# Mutating a nanobody against Elongin-B

A phenylalanine on a β-strand of the target lay at the centre of this site, with nanobody side chains gathered around it and its backbone paired with CDR3. The target was an arthropod Elongin-B, and the binder a 125-residue nanobody. All structures and binding changes described here were predicted by computation, not observed in experiments.

Target sequence: MDVFLMIRRHKTTIFTDAKENTSVAELKRMIEGILKVRPHDQKLYNQDNEVMEDENTLQDYGIQMSTAKAQAPAQLGLALRDEHGEFEPLEITPYSSPPDLPEVMKNQEAANGQEQVA

Starting nanobody: DVQLVESGGGSVQAGGSLRLSCAASGKTSGIKFMGWFRQAPGKEREGVAAGSVRGAATYYADSVKGRFTVSLDNAENTVYLQMNSLKPEDTALYYCAANLGRYFVTNAEDGNYYWGQGTQVTVSS

The two are predicted to dock like this:
Amino acid sequence: MDVFLMIRRHKTTIFTDAKENTSVAELKRMIEGILKVRPHDQKLYNQDNEVMEDENTLQDYGIQMSTAKAQAPAQLGLALRDEHGEFEPLEITPYSSPPDLPEVMKNQEAANGQEQVA
Amino acid sequence: DVQLVESGGGSVQAGGSLRLSCAASGKTSGIKFMGWFRQAPGKEREGVAAGSVRGAATYYADSVKGRFTVSLDNAENTVYLQMNSLKPEDTALYYCAANLGRYFVTNAEDGNYYWGQGTQVTVSS
């Protein structure tokens, strides 16, 4: 069953489909092909900012055909390892868009990304 | 190889509309996504809108959602971008892009896509 994902990191958005039973490890392999970052250097977060573990499926994190639709995809966060071997904080850089969009609601839940240093 | 040819760019007043077209030719049977990027002077190229070849999925950047509509004609291997309620900030060189992967990424490196030459859209106030 197809599920639709928006995987967000800083200004980057990856829009793709997958299956409910796609593993997190498989998703990280897809991201590796796109962003050229090893799965070990990736950390994925579901809509509730819970860390997604490699051996689990998207369905295990509430990503289902009934909720992750093409017109309303599941919003996932992506953090990458920095040069120091630590994962960067989860954050989504705003575009120059004033419209009221669903992803704003998810950003309210990820307040720990507010400590940006310019 | 895949070749992409854009058309439909031009000049329009703010509030106006334009429709871009991009026809794919060559080894098109493997294309899974087609879409549009744009680049304004002094800015990075950014993803605007995209659709899966079978039309099941569409993506829109926040700045264009509700104003732009992407559509695909699978028989013609052609992607369209209907741009309504245009604003001066939509002024940019618009590129068609095609991907053999089942994804669209907004800040992708050039190697992820086949690219067209671009078509200019200019929106005057």
């Amino acid at each position: 069953m197809d599920v639709f994902l928006m995987i967000r990191r800083h200004k980057t958005t990856i829009f793709t489909d997958a299956k409910e039973n796609t593993s997190v490890a498989e998703l990280k392999r897809m991201i590796e092909g796109i962003l050229k970052v090893r799965p070990h250097d990736q950390k994925l977060y579901n809509q509730d900012n819970e860390v997604m573990e490699d051996e689990n499926t998207l369905q295990d994190y509430g990503i289902q055909m009934s909720t992750a639709k093409a017109q309303a995809p599941a919003q996932l966060g992506l953090a990458l390892r920095d040069e120091h071997g630590e994962f960067e904080p989860l954050e989504i850089t705003p575009y120059s868009s004033p419209p009221d969009l669903p992803e704003v609601m998810k950003n309210q839940e990820a307040a720990n990304g507010q400590e940006q240093v310019a | 190889d895949v070749q992409l040819v854009e058309s439909g760019g031009g000049s329009v007043q703010a509030g106006g509309s334009l429709r871009l077209s991009c026809a794919a030719s060559g080894k098109t049977s493997g294309i899974k996504f087609m879409g549009w990027f744009r680049q304004a002077p002094g800015k990075e190229r950014e993803g605007v809108a995209a659709g899966s070849v079978r039309g099941a999925a569409t993506y829109y950047a926040d700045s264009v959602k509700g104003r732009f509509t992407v559509s695909l004609d699978n028989a013609e291997n052609t992607v369209y971008l209907q741009m309504n309620s245009l604003k001066p900030e939509d002024t940019a060189l618009y590129y068609c892009a095609a991907n053999l992967g089942r994804y669209f990424v907004t800040n992708a490196e050039d190697g992820n896509y086949y690219w067209g030459q671009g078509t200019q859209v200019t929106v005057s106030s």

Numbering runs sequentially along each chain rather than following an antibody scheme. At the start, the binder's Phe33, Ala57 and Tyr59 surrounded that central residue, target Phe15, while CDR3 ran alongside target residues Lys11 to Asp17 and reached the helical Ile34. Each mutant was made from the running best and compared with it, and all mutations were in the binder.

## 1. p.Ala56Phe + p.Phe104Gln

Ala56 in CDR2 grazed target Ala70, and Phe104 in CDR3 shared a backbone hydrogen bond with target Phe15. The pair was predicted to be severely damaging, and no reliable pose emerged. Either added bulk at 56 or the loss of the ring at 104 could have been responsible.

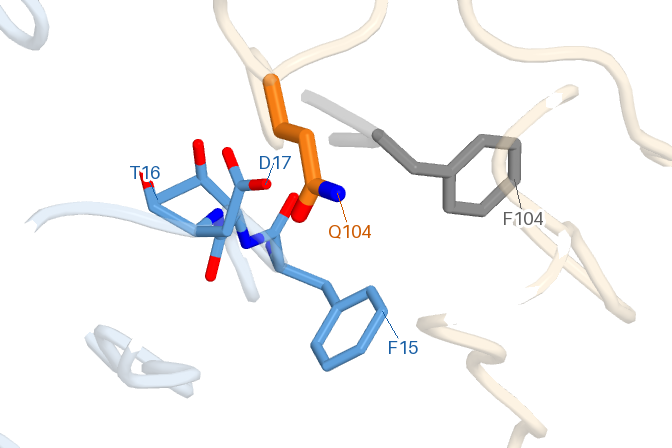
p.Phe104Gln overlaid on the earlier pose near target Phe15, Thr16 and Asp17, with the old side chain gray, the new one orange and target residues blue. Dashes in these pictures mark polar contacts in a single prediction; the description keeps to bonds found in a majority of the models.

## 2. p.Tyr103Ile

Tyr103 in CDR3 rested against target Ile34. The mutant ranked worse. In a shifted pose, isoleucine touched target Met30 as well as Ile34, and the binder's Asp110 reached target Leu35. Extra contacts did not help, perhaps because a branched aliphatic group fitted this surface less well than the phenol.

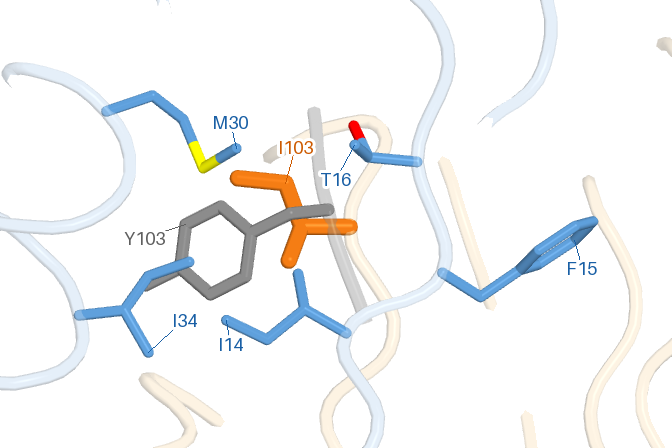
p.Tyr103Ile with target Ile14, Phe15, Thr16, Met30 and Ile34.

## 3. p.Gly55Trp

Gly55 in CDR2 had no lasting contact with the target. Tryptophan there was predicted to be neutral. The indole lay against target Phe4 and Asp17, and the binder moved so that Ala57 met target Ala70. There was evidently room for a large ring, although filling it brought no net gain.

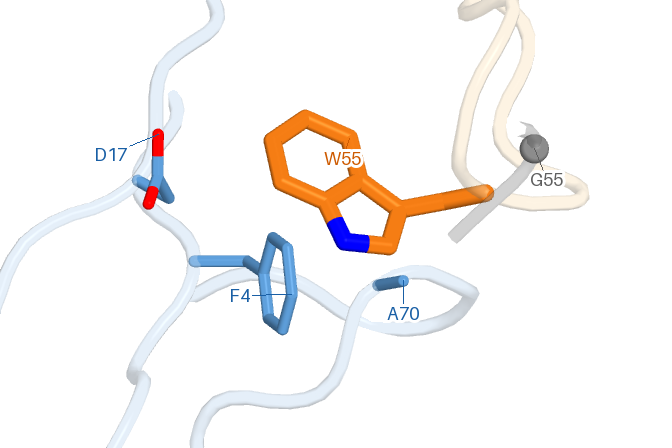
p.Gly55Trp beside target Phe4, Asp17 and Ala70.

## 4. p.Arg102Tyr + p.Asn107Gln

In CDR3, Arg102 formed a salt bridge with target Asp17 and a backbone hydrogen bond to target Thr16, while Asn107 bonded to the backbone of target Lys11. The calculation strongly disfavored this mutant and could not place it with confidence. Losing the charge or lengthening the amide may have loosened either end of the paired segment.

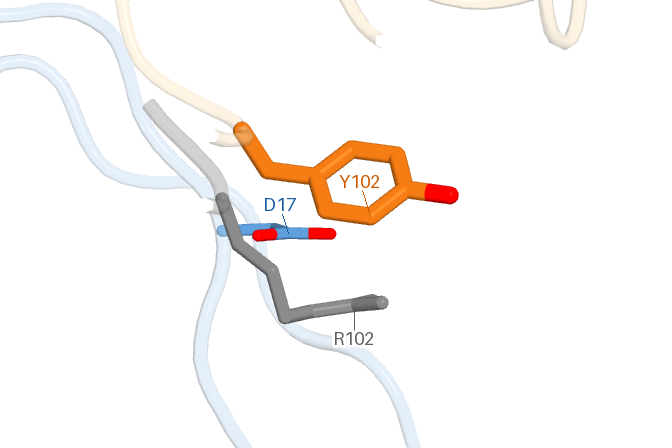
p.Arg102Tyr near target Asp17.

## 5. p.Ala56Asp + p.Asp110Leu

Ala56 only brushed target Ala70, and Asp110 in CDR3 had no steady partner. This mutant was expected to be a stronger binder and became the running best. Asp56 remained at the fringe of Ala70, whereas Leu110 packed against target Leu35. The pose shifted, and the binder's Thr106 lost its bond to the backbone of target Lys11. Replacing a carboxylate with leucine beside a hydrophobic helix residue was a plausible source of the gain, but neither mutation was tested alone.

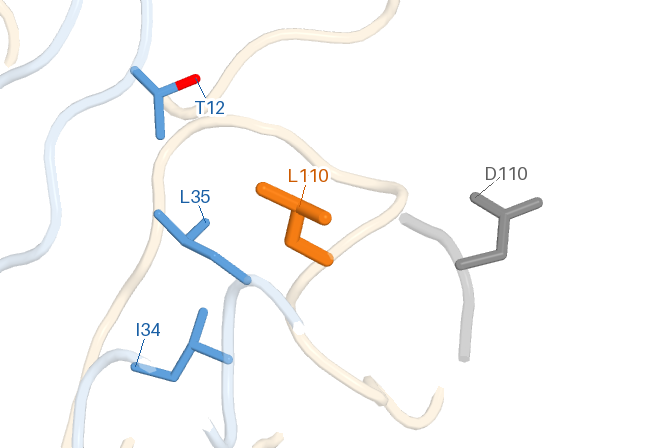
p.Asp110Leu with target Thr12, Ile34 and Leu35, the old binder overlaid on the new pose.

## 6. p.Gly55Trp + p.Thr106Ser

Gly55 was still free of the target, while Thr106 in CDR3 packed against target Thr13 and hydrogen-bonded to its backbone. The combination was predicted to be tolerated, without enough change to displace the running best. Trp55 met target Phe4, and Ser106 kept the Thr13 contacts and recovered the bond to target Lys11, consistent with its retained hydroxyl. As the pose moved, the binder's Ala57 traded target Phe4 for Ala70, and its Tyr59 traded target Phe15 for Thr13. Gains and losses may have cancelled.

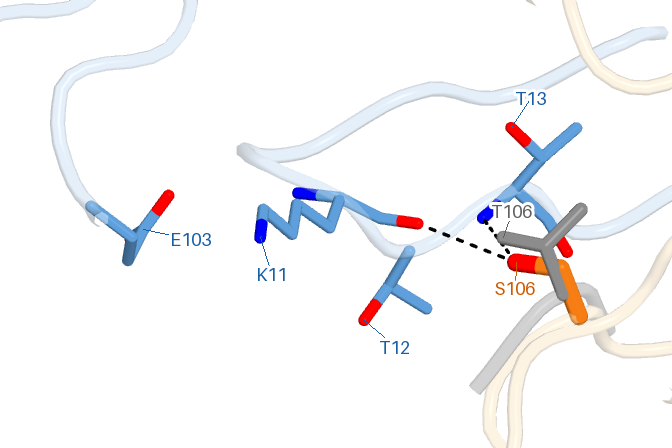
p.Thr106Ser with the target's Lys11, Thr12, Thr13 and Glu103.

## 7. p.Tyr59Asn + p.Tyr103Phe

Tyr59 in CDR2 covered target Met6 and Phe15, and Tyr103 lay on target Ile34. The mutant ranked far worse, with no dependable model of the complex. A short polar amide would be a poor cover for methionine and phenylalanine, though the hydroxyl removed at 103 could also have mattered.

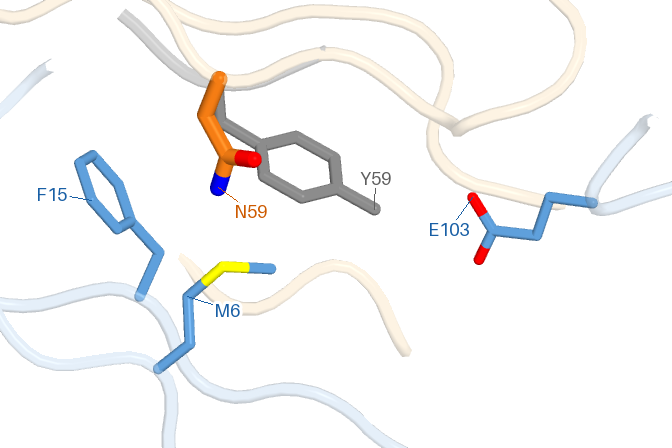
p.Tyr59Asn overlaid on the earlier pose near the target's Met6, Phe15 and Glu103.

## 8. p.Tyr103His + p.Asn107Ser

Tyr103 contacted target Ile34, and Asn107 by now only skimmed target Thr12. Together the mutations were predicted to be deleterious. His103 touched target Thr16 and Ile34, and Ser107 hydrogen-bonded to Thr12, but in the altered pose the binder's Arg102 lost its backbone bond to Thr16. That loss, or a smaller and more polar ring against isoleucine, may have outweighed the new bond.

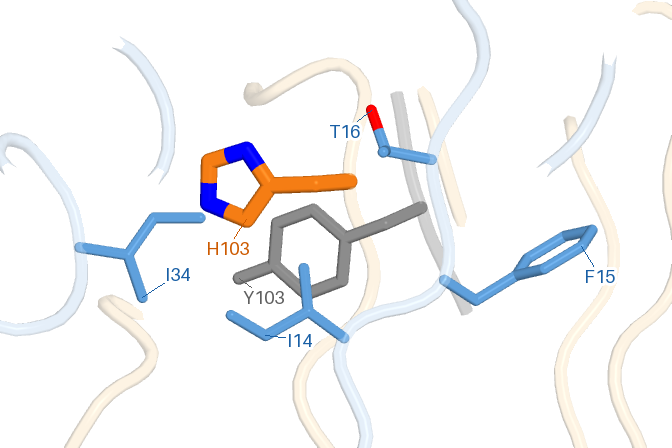
p.Tyr103His with target Ile14, Phe15, Thr16 and Ile34.

## 9. p.Asp56Asn

Asp56 made only glancing contact with target Ala70. The amide was predicted to be advantageous, and this mutant became the running best. With a shift in pose, Asn56 gained a backbone hydrogen bond to target Gln71. The side chain was nearly unchanged in size, so removing its charge probably let CDR2 settle against this target loop.

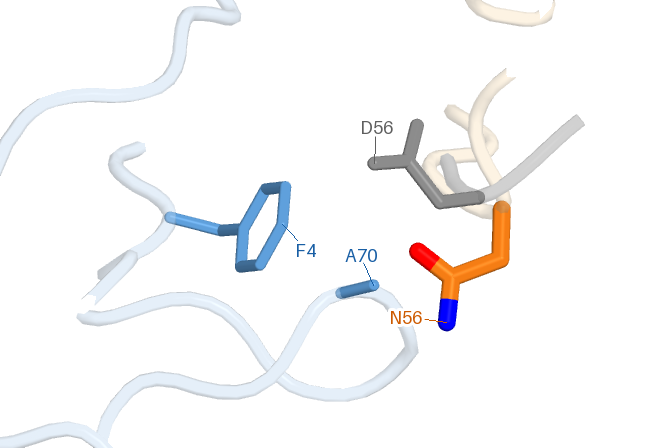
p.Asp56Asn near target Phe4 and Ala70.

## 10. p.Tyr103Asn + p.Phe104Trp

Tyr103 leaned on target Ile34, and Phe104 paired through its backbone with target Phe15. The mutant was expected to be a much weaker binder. Yet Asn103 touched target Thr16 and Ile34, and Trp104 kept the backbone bond, so the contacts did not explain the drop. Poor coverage of Ile34 and crowding by the indole were both possible.

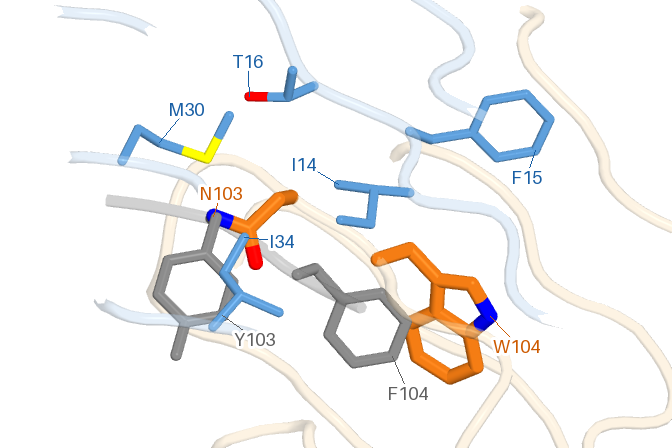
p.Tyr103Asn + p.Phe104Trp with target Ile14, Phe15, Thr16, Met30 and Ile34.

## 11. p.Asn56Ile + p.Thr106Gly

Asn56 had its backbone bond to target Gln71, and Thr106 both bonded to and packed against target Thr13. These mutations were predicted to be highly deleterious, leaving the pose unresolved. Glycine would remove the hydroxyl and make the paired backbone more flexible, while a β-branched residue at 56 might strain CDR2. Their effects could not be separated.

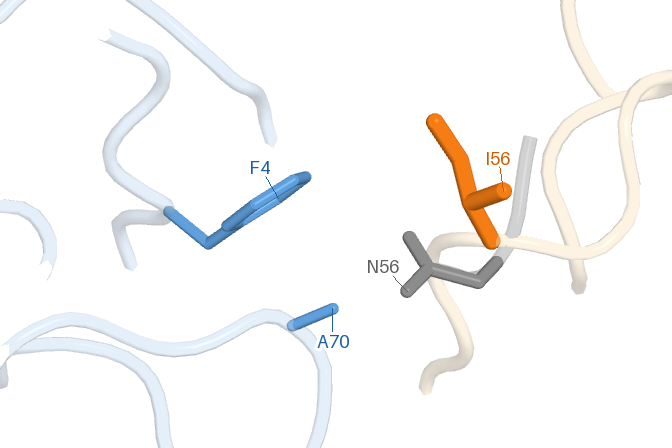
p.Asn56Ile overlaid on the earlier pose near target Phe4 and Ala70.

## 12. p.Tyr103Phe

This mutation removed only the hydroxyl of Tyr103, the residue lying on target Ile34. The calculation disfavored it. Phenylalanine still touched Ile34, though the pose moved. The hydroxyl therefore seemed to contribute, but no hydrogen bond from it to the target was seen that would explain why.

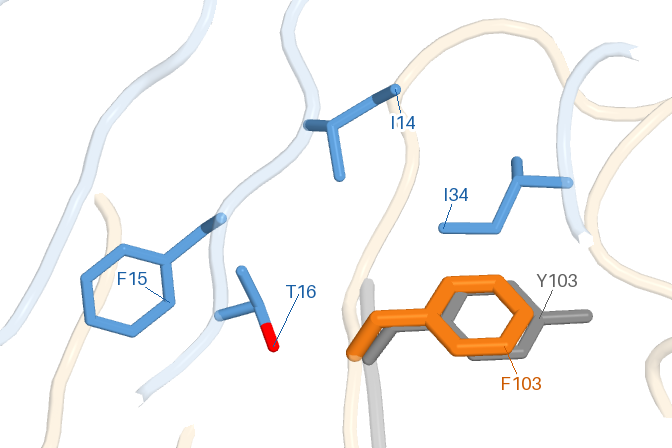
p.Tyr103Phe with target Ile14, Phe15, Thr16 and Ile34, the old binder overlaid on the new pose.

## 13. p.Asn56Tyr + p.Phe104Leu

Asn56 and Phe104 made backbone hydrogen bonds to target Gln71 and Phe15, respectively. The mutant ranked much worse and yielded no trustworthy pose. Like the first mutant, it combined an aromatic residue at 56 with loss of one at 104, so crowding in CDR2 and a poorly supported CDR3 remained equally plausible.

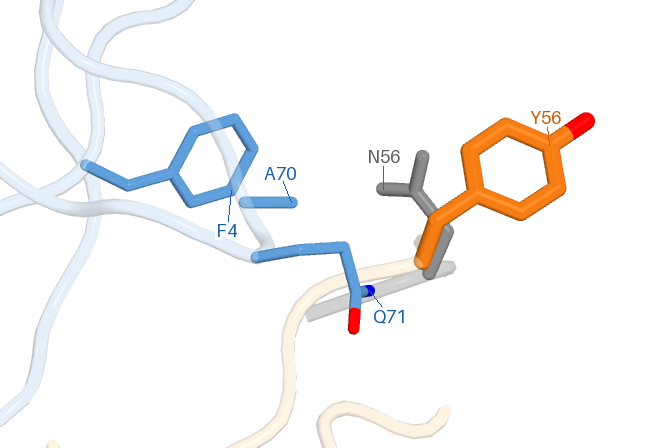
p.Asn56Tyr overlaid on the earlier pose near target Phe4, Ala70 and Gln71.

## 14. p.Tyr103Leu

Tyr103, still against target Ile34, was here the only residue changed. Leucine was predicted to be very damaging, and the binder could not be confidently positioned. Taken with the isoleucine and phenylalanine results, this suggested that hydrophobicity was not enough, and that the ring and hydroxyl were preferred together.

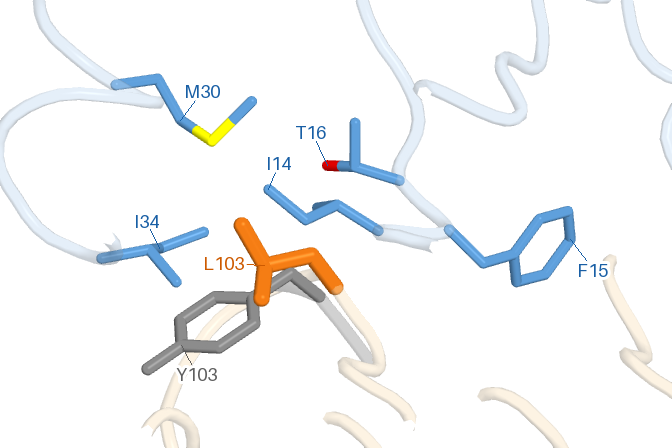
p.Tyr103Leu overlaid on the earlier pose near target Ile14, Phe15, Thr16, Met30 and Ile34.

## 15. p.Phe104Trp + p.Thr106Ser

Phe104 and Thr106 paired with the backbone of target Phe15 and Thr13, and Thr106 also packed on the latter. The calculation heavily disfavored the combination. Both backbone pairings survived a shift in pose, and Ser106 bonded to target Lys11 but no longer packed on Thr13. Serine had been tolerated in mutant 6, whereas both Trp104 mutants fared badly, which cast suspicion on the indole without isolating it.

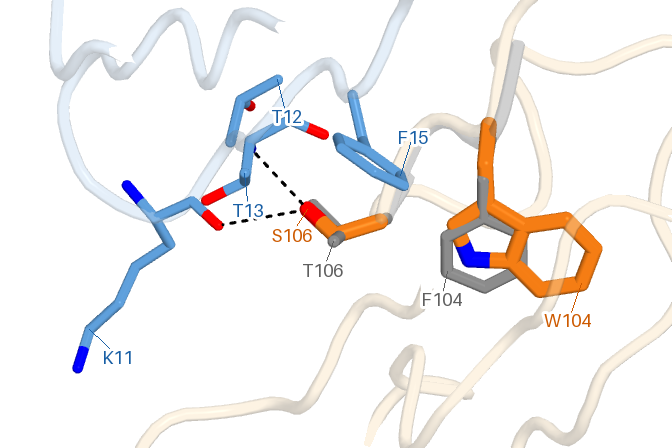
p.Phe104Trp + p.Thr106Ser with target Lys11, Thr12, Thr13 and Phe15, the old binder overlaid on the new pose.

## 16. p.Gly55Trp + p.Asn99Ser

Neither Gly55 nor Asn99, in CDR3, had a stable contact with the target. The pair was predicted to be beneficial and became the running best. Trp55 spread across target Asp2, Phe4 and Asp17, while Ser99 stayed out of contact. In the new pose, the binder's Phe104 packed against target Phe15 and its Val105 left target Ile34. Since both earlier Trp55 mutants had been neutral, the gain may have depended on Asn56 next door, an indirect effect of Ser99, or both.

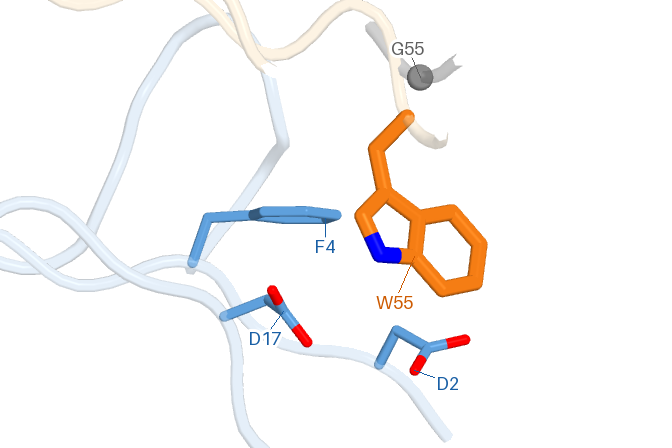
p.Gly55Trp with target Asp2, Phe4 and Asp17, the old binder overlaid on the new pose.

## 17. p.Ala57Val

Ala57 in CDR2 nestled among target Phe4, Phe15 and Ala70. Valine ranked far worse. It retained only the Ala70 contact, and as the pose changed, the binder's Thr58 lost its backbone hydrogen bond with that residue. The added methyl groups probably did not fit, pushing CDR2 away from the phenylalanines.

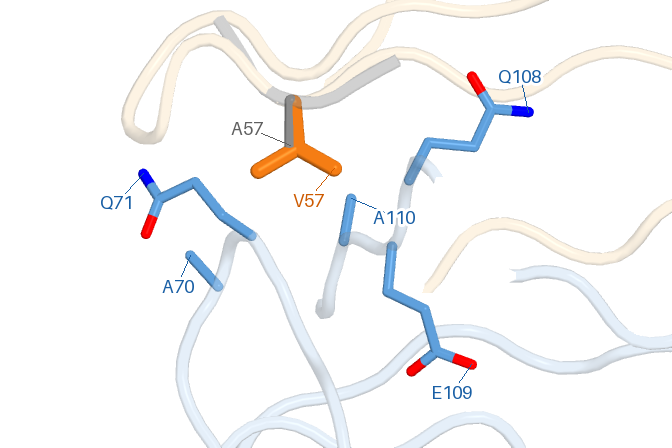
p.Ala57Val with the target's Ala70, Gln71, Gln108, Glu109 and Ala110, the old binder overlaid on the new pose.

## What the predictions favored

The overall best was mutant 16, carrying p.Gly55Trp + p.Ala56Asn + p.Asn99Ser + p.Asp110Leu. It ranked far better than the starting nanobody, and its interface was predicted with confidence.

Final nanobody: DVQLVESGGGSVQAGGSLRLSCAASGKTSGIKFMGWFRQAPGKEREGVAAGSVRWNATYYADSVKGRFTVSLDNAENTVYLQMNSLKPEDTALYYCAASLGRYFVTNAELGNYYWGQGTQVTVSS

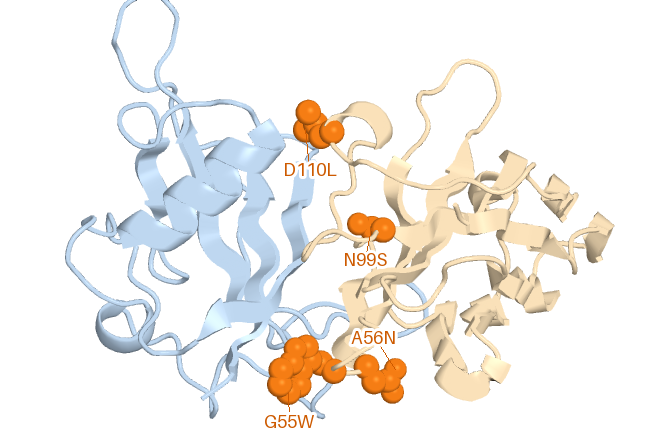
The whole final complex, with the target pale blue, the binder pale orange and side chains that differ from the start shown as orange spheres.

The predictions favored a CDR3 paired with the target strand, through Arg102, Phe104 and Thr106 bonding to target Thr16, Phe15 and Thr13, with Val105 against target Ile14. Tyrosine was preferred at 103, over target Ile34. Phenylalanine at 104 and a small hydroxyl-bearing residue at 106 looked safest, although both were changed only in pairs.

Around target Phe15, the favored arrangement was aromatic residues at binder positions 33, 59 and 104, with a small alanine at 57. Asparagine suited 56, beside target Gln71, and Thr58 paired with target Ala70. Tryptophan at 55 covered target Phe4 but accompanied a gain only alongside Asn56 and Ser99. Leu110 was carried forward, though its contact with target Leu35 was absent from the final model. The framework's Asp62 and Lys65 formed salt bridges with target Arg8 and Asp100, which were never probed.

The clearest things to avoid, by these calculations, were replacing Tyr103, enlarging Ala57 and choosing aspartate over asparagine at 56. Paired mutations also argued, less directly, against bulky hydrophobic residues at 56, glycine at 106, and giving up Tyr59, Arg102 or Phe104.